# Side-chain replacements in a minibinder for a Bacteroidota Hpt domain

The target is an Hpt domain-containing protein from Bacteroidota, and the sequence used here may be just one domain of it.

Target sequence: MTPGSDKIYRLNKLIEFIGDDTASVTNMVGVFLHSTPDLVDQIRQGFADNDLVKVGKAAHMLKPTLDIFGIDSMYDTIRAIELNAKNMEHLDQLGDQINALSNELDRVYAQIKTDFPTA

The site is almost entirely helical. Its nonpolar surface includes F17, I18, M28, V31, L39, M61, P64 and I68. Around these lie polar and charged residues, among them D21 in a loop, S24, S35, D38, H60, K63, D67 and R79.

The binder is a 69-residue miniprotein, with this starting sequence: MSRWIRRRLARFRNPRGRRDAERLFESNPDFDEWILRYPAFRALSPRLFEGFVRALVFNYLAWEREDRQ

Backbone model:
Amino acid sequence: MTPGSDKIYRLNKLIEFIGDDTASVTNMVGVFLHSTPDLVDQIRQGFADNDLVKVGKAAHMLKPTLDIFGIDSMYDTIRAIELNAKNMEHLDQLGDQINALSNELDRVYAQIKTDFPTA
Amino acid sequence: MSRWIRRRLARFRNPRGRRDAERLFESNPDFDEWILRYPAFRALSPRLFEGFVRALVFNYLAWEREDRQ
């Protein structure tokens, strides 16, 4: 049994603003699943192209999404990605930070798809 | 701010929420572009769109307060 205490995301903030009915929550979870991977792809592509402005912009847009979906494990990491890209600092760490973000979000997507199979 | 976003904000039931959202999109055109990029956002009912945008504003303002410390 995998109880809610093993979840790496939370919906309490989302529910505060949209209500807790299943249709509404499922709809917004679907928005997350369809929009968030593209932001991560933009971060990866920006890094591969040495386009640090693109990295910073995509990270900036991703920050509130992580908080809304309670992905607390990556809140500091996404801020470090944005700051390091903006300031052109610690670039030797940036690739690993982006990989950590991508890997954690892949786990989040998998857990959400298990919890919301119709999303 | 895009015409689509402006029309959706005009439907907000909460007037303070509308003003805050207007400021967010005016100050951050990247969020406007992000929302317009994905049909899933445009398919949201006005109620759900308002709720999501208010959550976005709330978390953005919380982030801004932390950054100033």

The binder's third helix faces the target from D38 across to M61, its fourth helix sits over V31, and its long fifth helix runs from I18 past P64 to R79. All structures and effects described here come from computation, not from experiment. Each step makes one or two replacements in the binder and is compared with the working design, meaning the best one so far.

1. R47M and L48A, at the beginning of the fifth helix, are together predicted to weaken binding. Binder R47 forms a salt bridge with target D21 and hydrogen bonds to S24 and the I18 backbone, none of which methionine replaces. Binder L48 fills the space among target I18, S24 and N27, whereas alanine only grazes I18 and S24. Either the lost polar bonds or the lost bulk could be responsible, and the starting design stays.

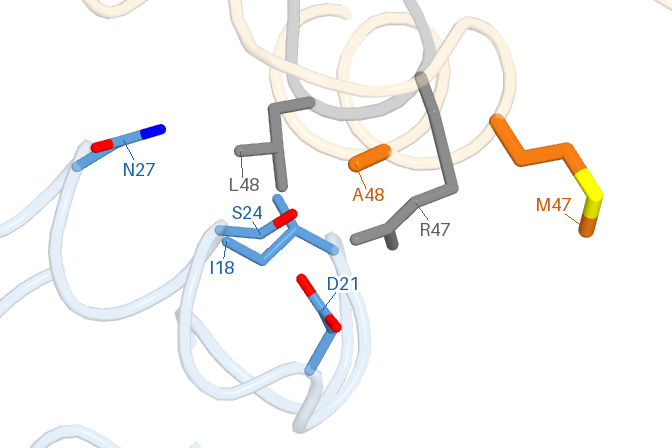
Binder replacements R47M and L48A beside target I18, D21, S24 and N27, with old side chains in gray, new ones in orange and target residues in blue. Here and below, any dashes link polar atoms that lie close in one sampled model; the description keeps to bonds found in a majority of the models.

2. F31M, in the third helix, is predicted to be tolerated, with no real gain or loss. The phenylalanine ring lies against target H60, M61 and P64, while the slimmer methionine reaches only M61. In this setting the reduced coverage appears to cost little, but it brings no advantage, so F31 is retained.

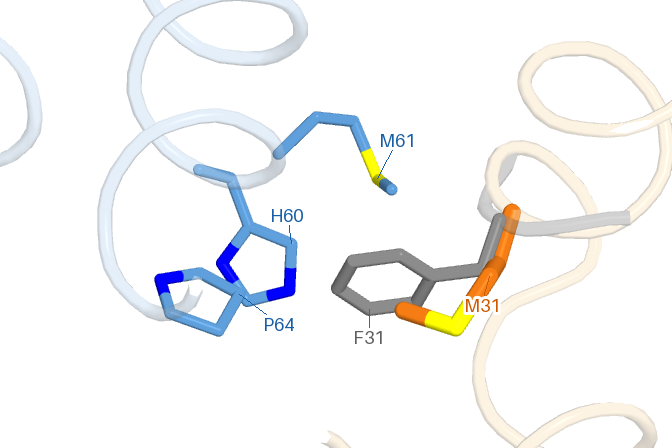
Binder replacement F31M with target H60, M61 and P64.

3. With L44M, in the loop before the fifth helix, the modelled interaction gets weaker. Both side chains contact target M28 and V31, so the difference shows up among the neighbors: binder R47 loses its bonds to target D21 and the I18 backbone, and binder F41 leaves target S35. Branched leucine may hold this loop in place better than flexible methionine does. L44 remains.

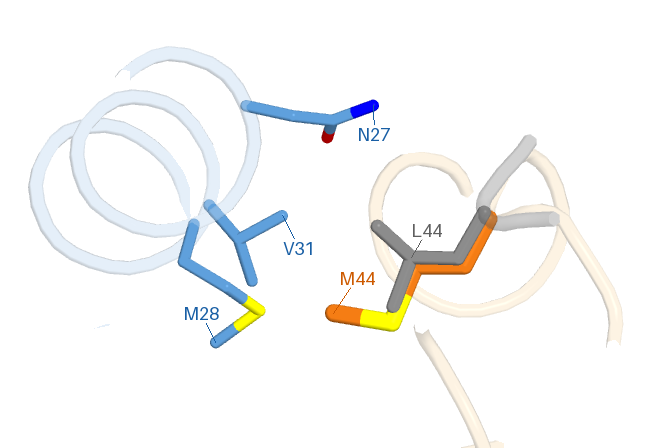
Binder replacement L44M with target N27, M28 and V31.

4. D20A, in the second helix, comes out ahead in the prediction. Neither side chain makes a lasting contact with the target, yet binder F52 now reaches target I68, and binder W63 lies against target D67 and hydrogen-bonds to it. Alanine favors a helix more than aspartate does, so the benefit may come through the binder's own fold. A20 enters the working design.

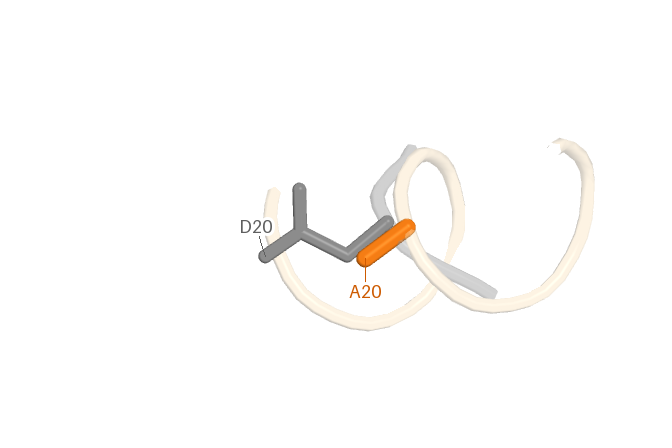
Binder replacement D20A, with no target residue near enough to be drawn.

5. Y38Q, in the loop after the third helix, is predicted to strengthen binding. Glutamine does what tyrosine did, touching target S35 and D38 and hydrogen-bonding to the latter, so this polar patch seems not to need a ring. The smaller residue may let the helices settle differently. Binder W34 gains a hydrogen bond to the target S35 backbone while leaving M61, and binder Y60 meets target H60 and P64, although binder R47 loses its salt bridge to target D21. Q38 is carried forward.

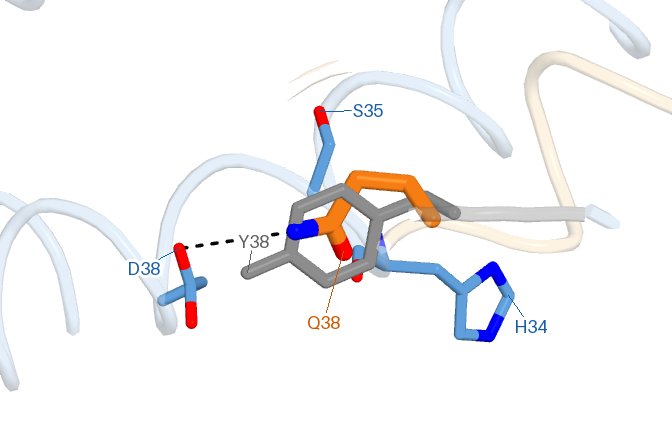
Binder replacement Y38Q with target H34, S35 and D38.

6. F31M, now made alongside A20 and Q38, is computed to be strongly unfavorable. The ring here covers target M61 and P64, and methionine merely brushes M61. The losses also spread to the fifth helix, where binder Y60 leaves target P64 and binder W63 loses target Y75 and its hydrogen bond to the K63 backbone. The ring may now be supporting those neighbors, and it is kept. As the contrast with step 2 shows, tolerance in one background need not transfer to another.

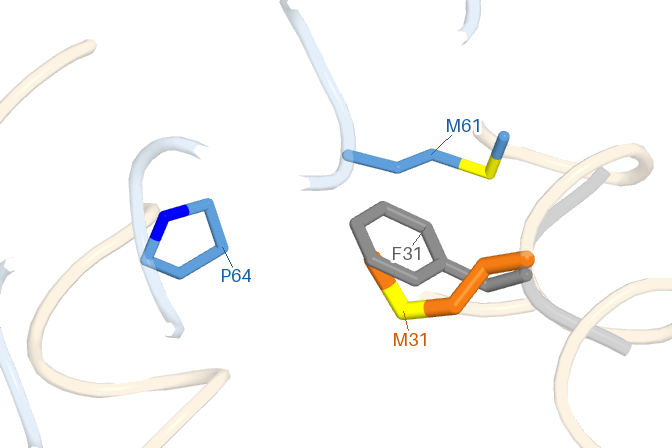
Binder replacement F31M with target M61 and P64.

7. W63Y, toward the end of the fifth helix, comes out behind in the prediction. Tryptophan spreads over target K63, P64, D67, Y75, I78 and R79, with hydrogen bonds to D67 and the K63 backbone. Tyrosine keeps only the contacts with K63 and P64. New hydrogen bonds from binder Y60 to target H60 and from binder E66 to target Y75 apparently do not compensate, and the working design is unchanged.

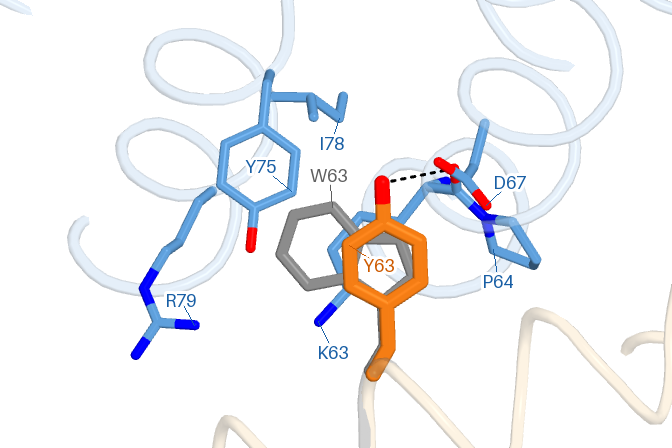
Binder replacement W63Y with target K63, P64, D67, Y75, I78 and R79.

8. W63L leaves predicted binding about where it was. Leucine also gives up tryptophan's hydrogen bonds and its reach toward target Y75, I78 and R79, but unlike tyrosine it stays against target D67 as well as K63 and P64. This suggests that fitting the nonpolar portions of those residues matters more than being large or aromatic. With nothing gained overall, W63 stays.

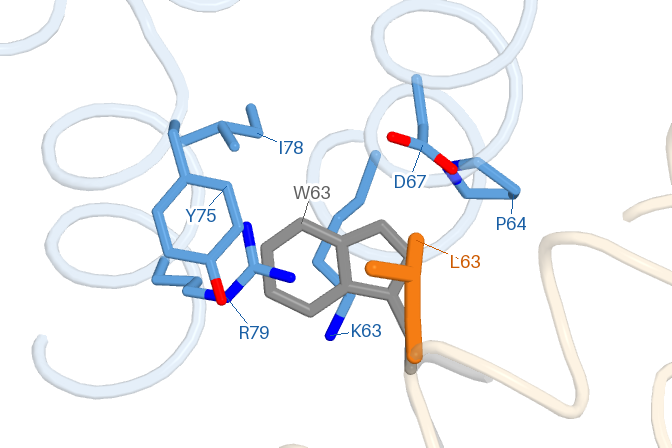
Binder replacement W63L with target K63, P64, D67, Y75, I78 and R79.

9. L48I is predicted to be damaging. Leucine touches target I18, S24 and N27, whereas isoleucine keeps S24 and trades the other two for M28. The two residues are the same size, but isoleucine branches closer to the backbone, which probably fits this spot less well. Recovery of the salt bridge between binder R47 and target D21 is not enough to offset the change, and L48 is kept.

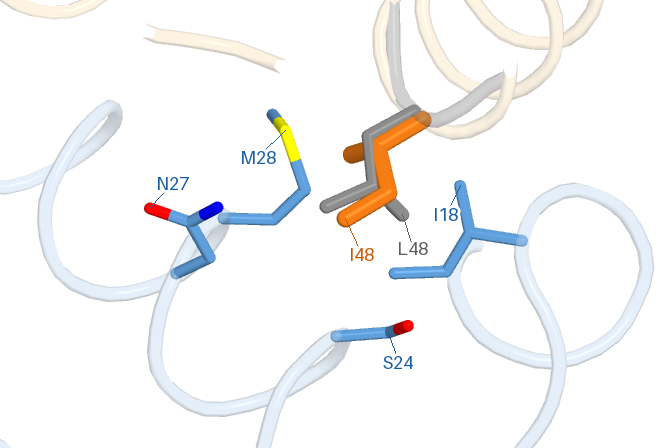
Binder replacement L48I with target I18, S24, N27 and M28.

10. When N28P and F31L are combined, the modelled interaction gets much weaker. Binder N28, in the loop before the third helix, lightly touches target H60, and proline in its place does not. Leucine at 31 holds target M61 but misses P64, and the adjacent binder D30 slips off M61. The lost ring recalls step 6, but proline also constrains the backbone, so the blame cannot be assigned. Neither replacement is adopted.

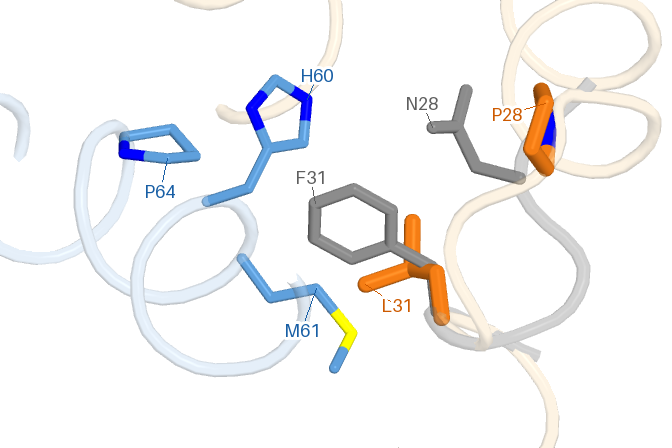
Binder replacements N28P and F31L with target H60, M61 and P64.

11. The pair G51A and E64N, both in the fifth helix, falls far behind in the prediction. Glycine just skims target F17 and I18, and alanine makes a firmer contact with I18. Asparagine at 64 drops glutamate's slight contact with target H60. These small changes do not explain so large an effect. The added methyl may wedge the helix outward, or asparagine may destabilize it, and binder Y60 does lose target P64. Both replacements are discarded.

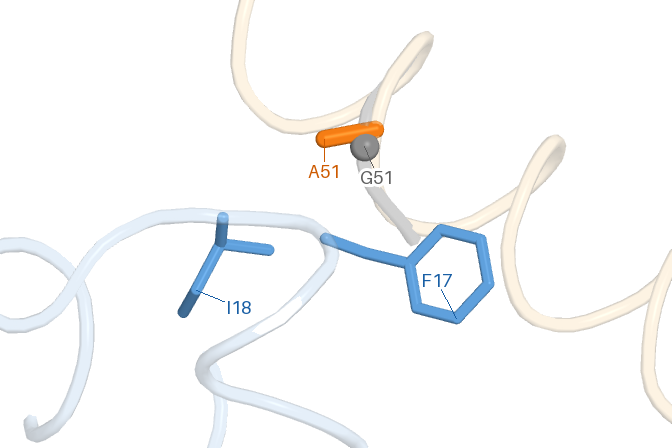
Binder replacement G51A with target F17 and I18.

12. R37Q with R47Y is predicted to weaken binding greatly. Binder R37, in the third helix, pairs with target D38, and neutral glutamine loses that contact altogether. R47 has no persistent partner in this model of the working design, while tyrosine finds a hydrogen bond to the target I18 backbone. The missing salt bridge is the more obvious suspect, although the tyrosine is not tested separately. Both arginines stay.

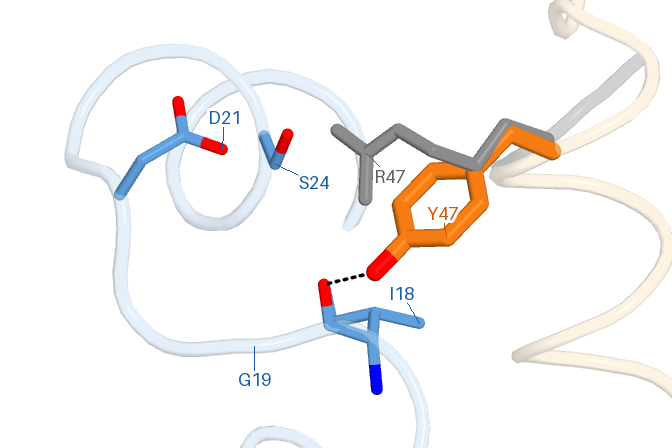
Binder replacement R47Y with target I18, G19, D21 and S24.

13. F31V and Y60H together are computed to be highly unfavorable. Valine at 31 touches target M61 but falls short of P64. At binder position 60, tyrosine rests against target H60 and P64, and the smaller, more polar histidine hardly meets either. Both replacements thus uncover the target's proline, a good partner for aromatic rings. That is a plausible shared cause, and the working design keeps F31 and Y60.

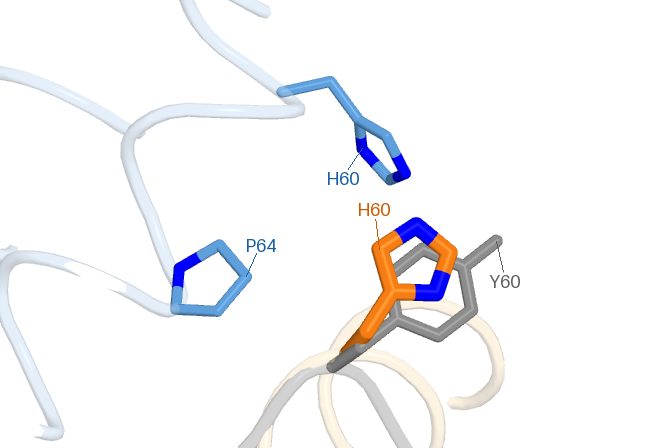
Binder replacement Y60H with target H60 and P64.

14. R37L plus D67K is predicted to be severely damaging. Leucine cannot maintain the salt bridge from binder position 37 to target D38. Near the end of the fifth helix, binder D67 pairs with target K63 and R79, despite lying close to the like-charged E82. Lysine forfeits both bridges and brings its positive charge near target K86. Charge complementarity is lost at two separate places, in unknown shares of the damage, and the pair is dropped.

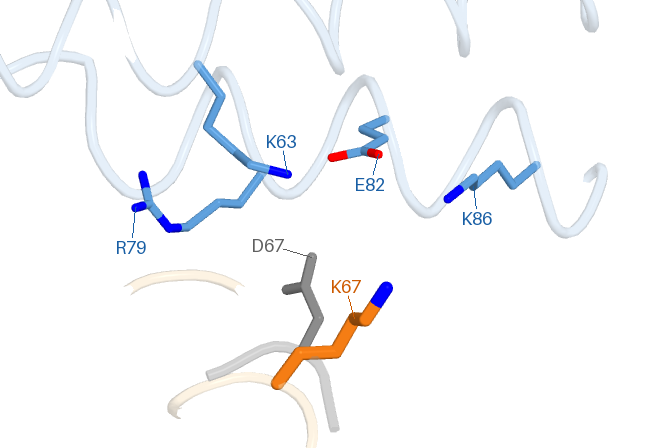
Binder replacement D67K with target K63, R79, E82 and K86.

15. W34Y combined with F52Q comes out far behind, and the prediction no longer places the binder reliably. In the working design, W34 on the third helix lies along target S35, D38 and L39 and hydrogen-bonds to the S35 backbone. F52 on the fifth helix covers target M28 and I68. Shrinking one ring and making the other position polar probably removes too much nonpolar contact, but there is no trustworthy geometry to inspect. W34 and F52 remain.

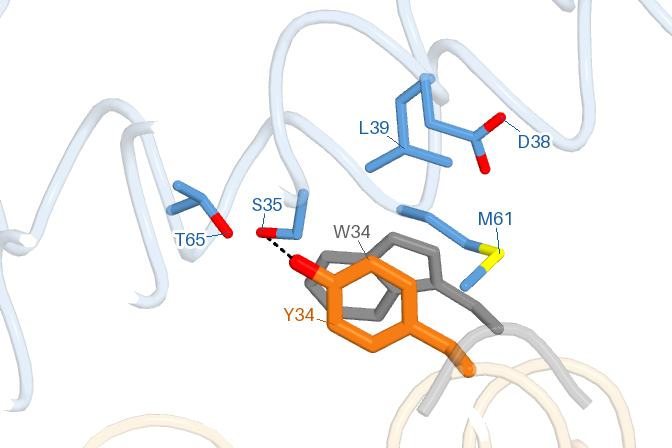
Binder replacement W34Y with target S35, D38, L39, M61 and T65.

16. L24F together with W63L is predicted to be advantageous. Position 24, in the second helix, has no regular contact with the target before or after. Leucine at 63 again sits against target K63, P64 and D67. Elsewhere binder W34 regains target M61 and binder Y60 hydrogen-bonds to target H60, while target I68 exchanges binder F52 and L56 for N59. Since W63L alone was neutral in step 8, the gain seems to need F24, alone or in concert with L63, perhaps through packing inside the binder. Both join the working design.

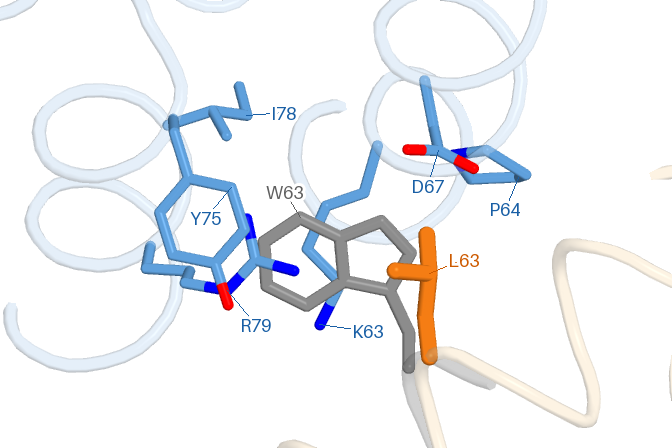
Binder replacement W63L with target K63, P64, D67, Y75, I78 and R79.

17. R68G makes no appreciable difference to the modelled interaction. This is the binder's penultimate residue, and neither arginine nor glycine engages the target there, which presumably explains the indifference. Binder W34 picks up a contact with target D38 without any evident benefit, and R68 is left in place.

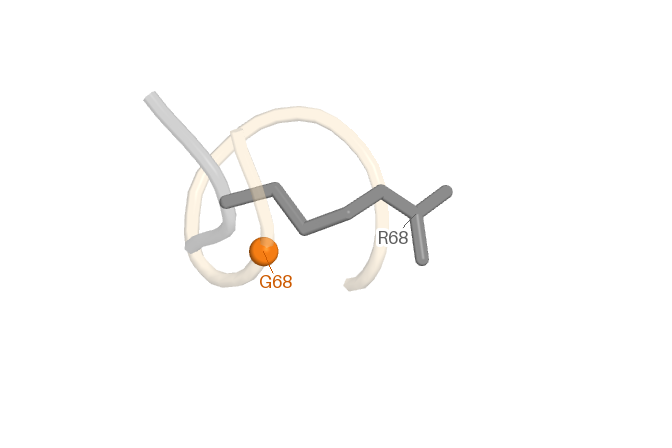
Binder replacement R68G, with no target residue near enough to be drawn.

18. With L63Y, the modelled interaction gets weaker. Tyrosine keeps target K63 and P64 and adds contact with target H60, hydrogen-bonding to both its side chain and its backbone. As in step 7, however, it misses target D67, which both leucine and tryptophan touch. The new hydrogen bonds seem not to make up for that fit, so L63 stays.

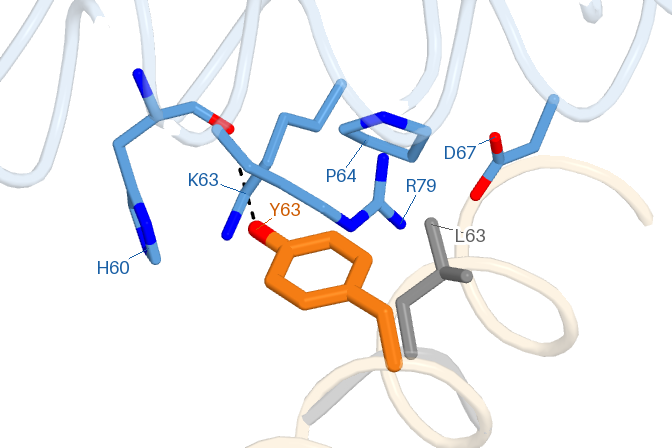
Binder replacement L63Y with target H60, K63, P64, D67 and R79.

The best design overall is the one from step 16, carrying D20A, L24F, Y38Q and W63L. It comes out far ahead of the starting design in the prediction, and its interface is modelled with confidence.

Final sequence: MSRWIRRRLARFRNPRGRRAAERFFESNPDFDEWILRQPAFRALSPRLFEGFVRALVFNYLALEREDRQ

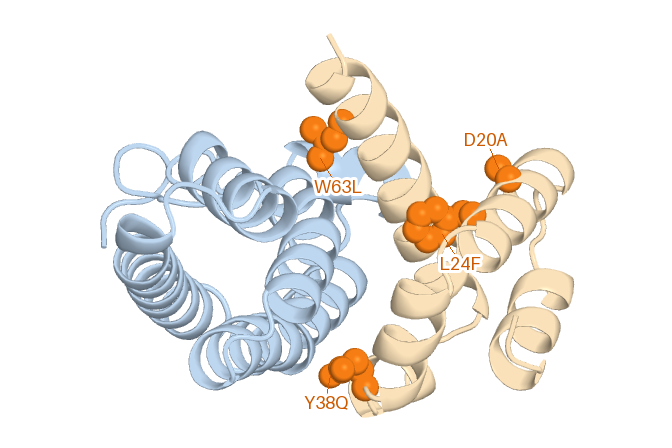
The final complex, with the target in pale blue, the binder in pale orange and the side chains that differ from the start as orange spheres.

Against this target, the predictions favor a well-fitted nonpolar center. Binder F31 and Y60 supply aromatic rings around target P64, M61 and H60, W34 covers target S35 and L39, and F52 meets target M28. Of these, only F31 was varied alone, so the case for the others rests on paired replacements. Leucine is preferred to methionine at binder position 44, over target M28 and V31, and to isoleucine at 48, beside target I18. Position 63 does best with leucine or tryptophan lying against target K63, P64 and D67.

At the edges, the predictions favor matching polarity and charge: glutamine at binder 38 for target D38 and, again on paired evidence, arginine at binder 37 for the same residue and aspartate at binder 67 for target K63 and R79. Away from the interface, the second helix benefits from alanine at 20 and apparently from phenylalanine at 24. The changes to avoid, by these calculations, are shrinking the central rings, removing or reversing the charges at 37 and 67, placing tyrosine at 63, and combining alanine at 51 with asparagine at 64.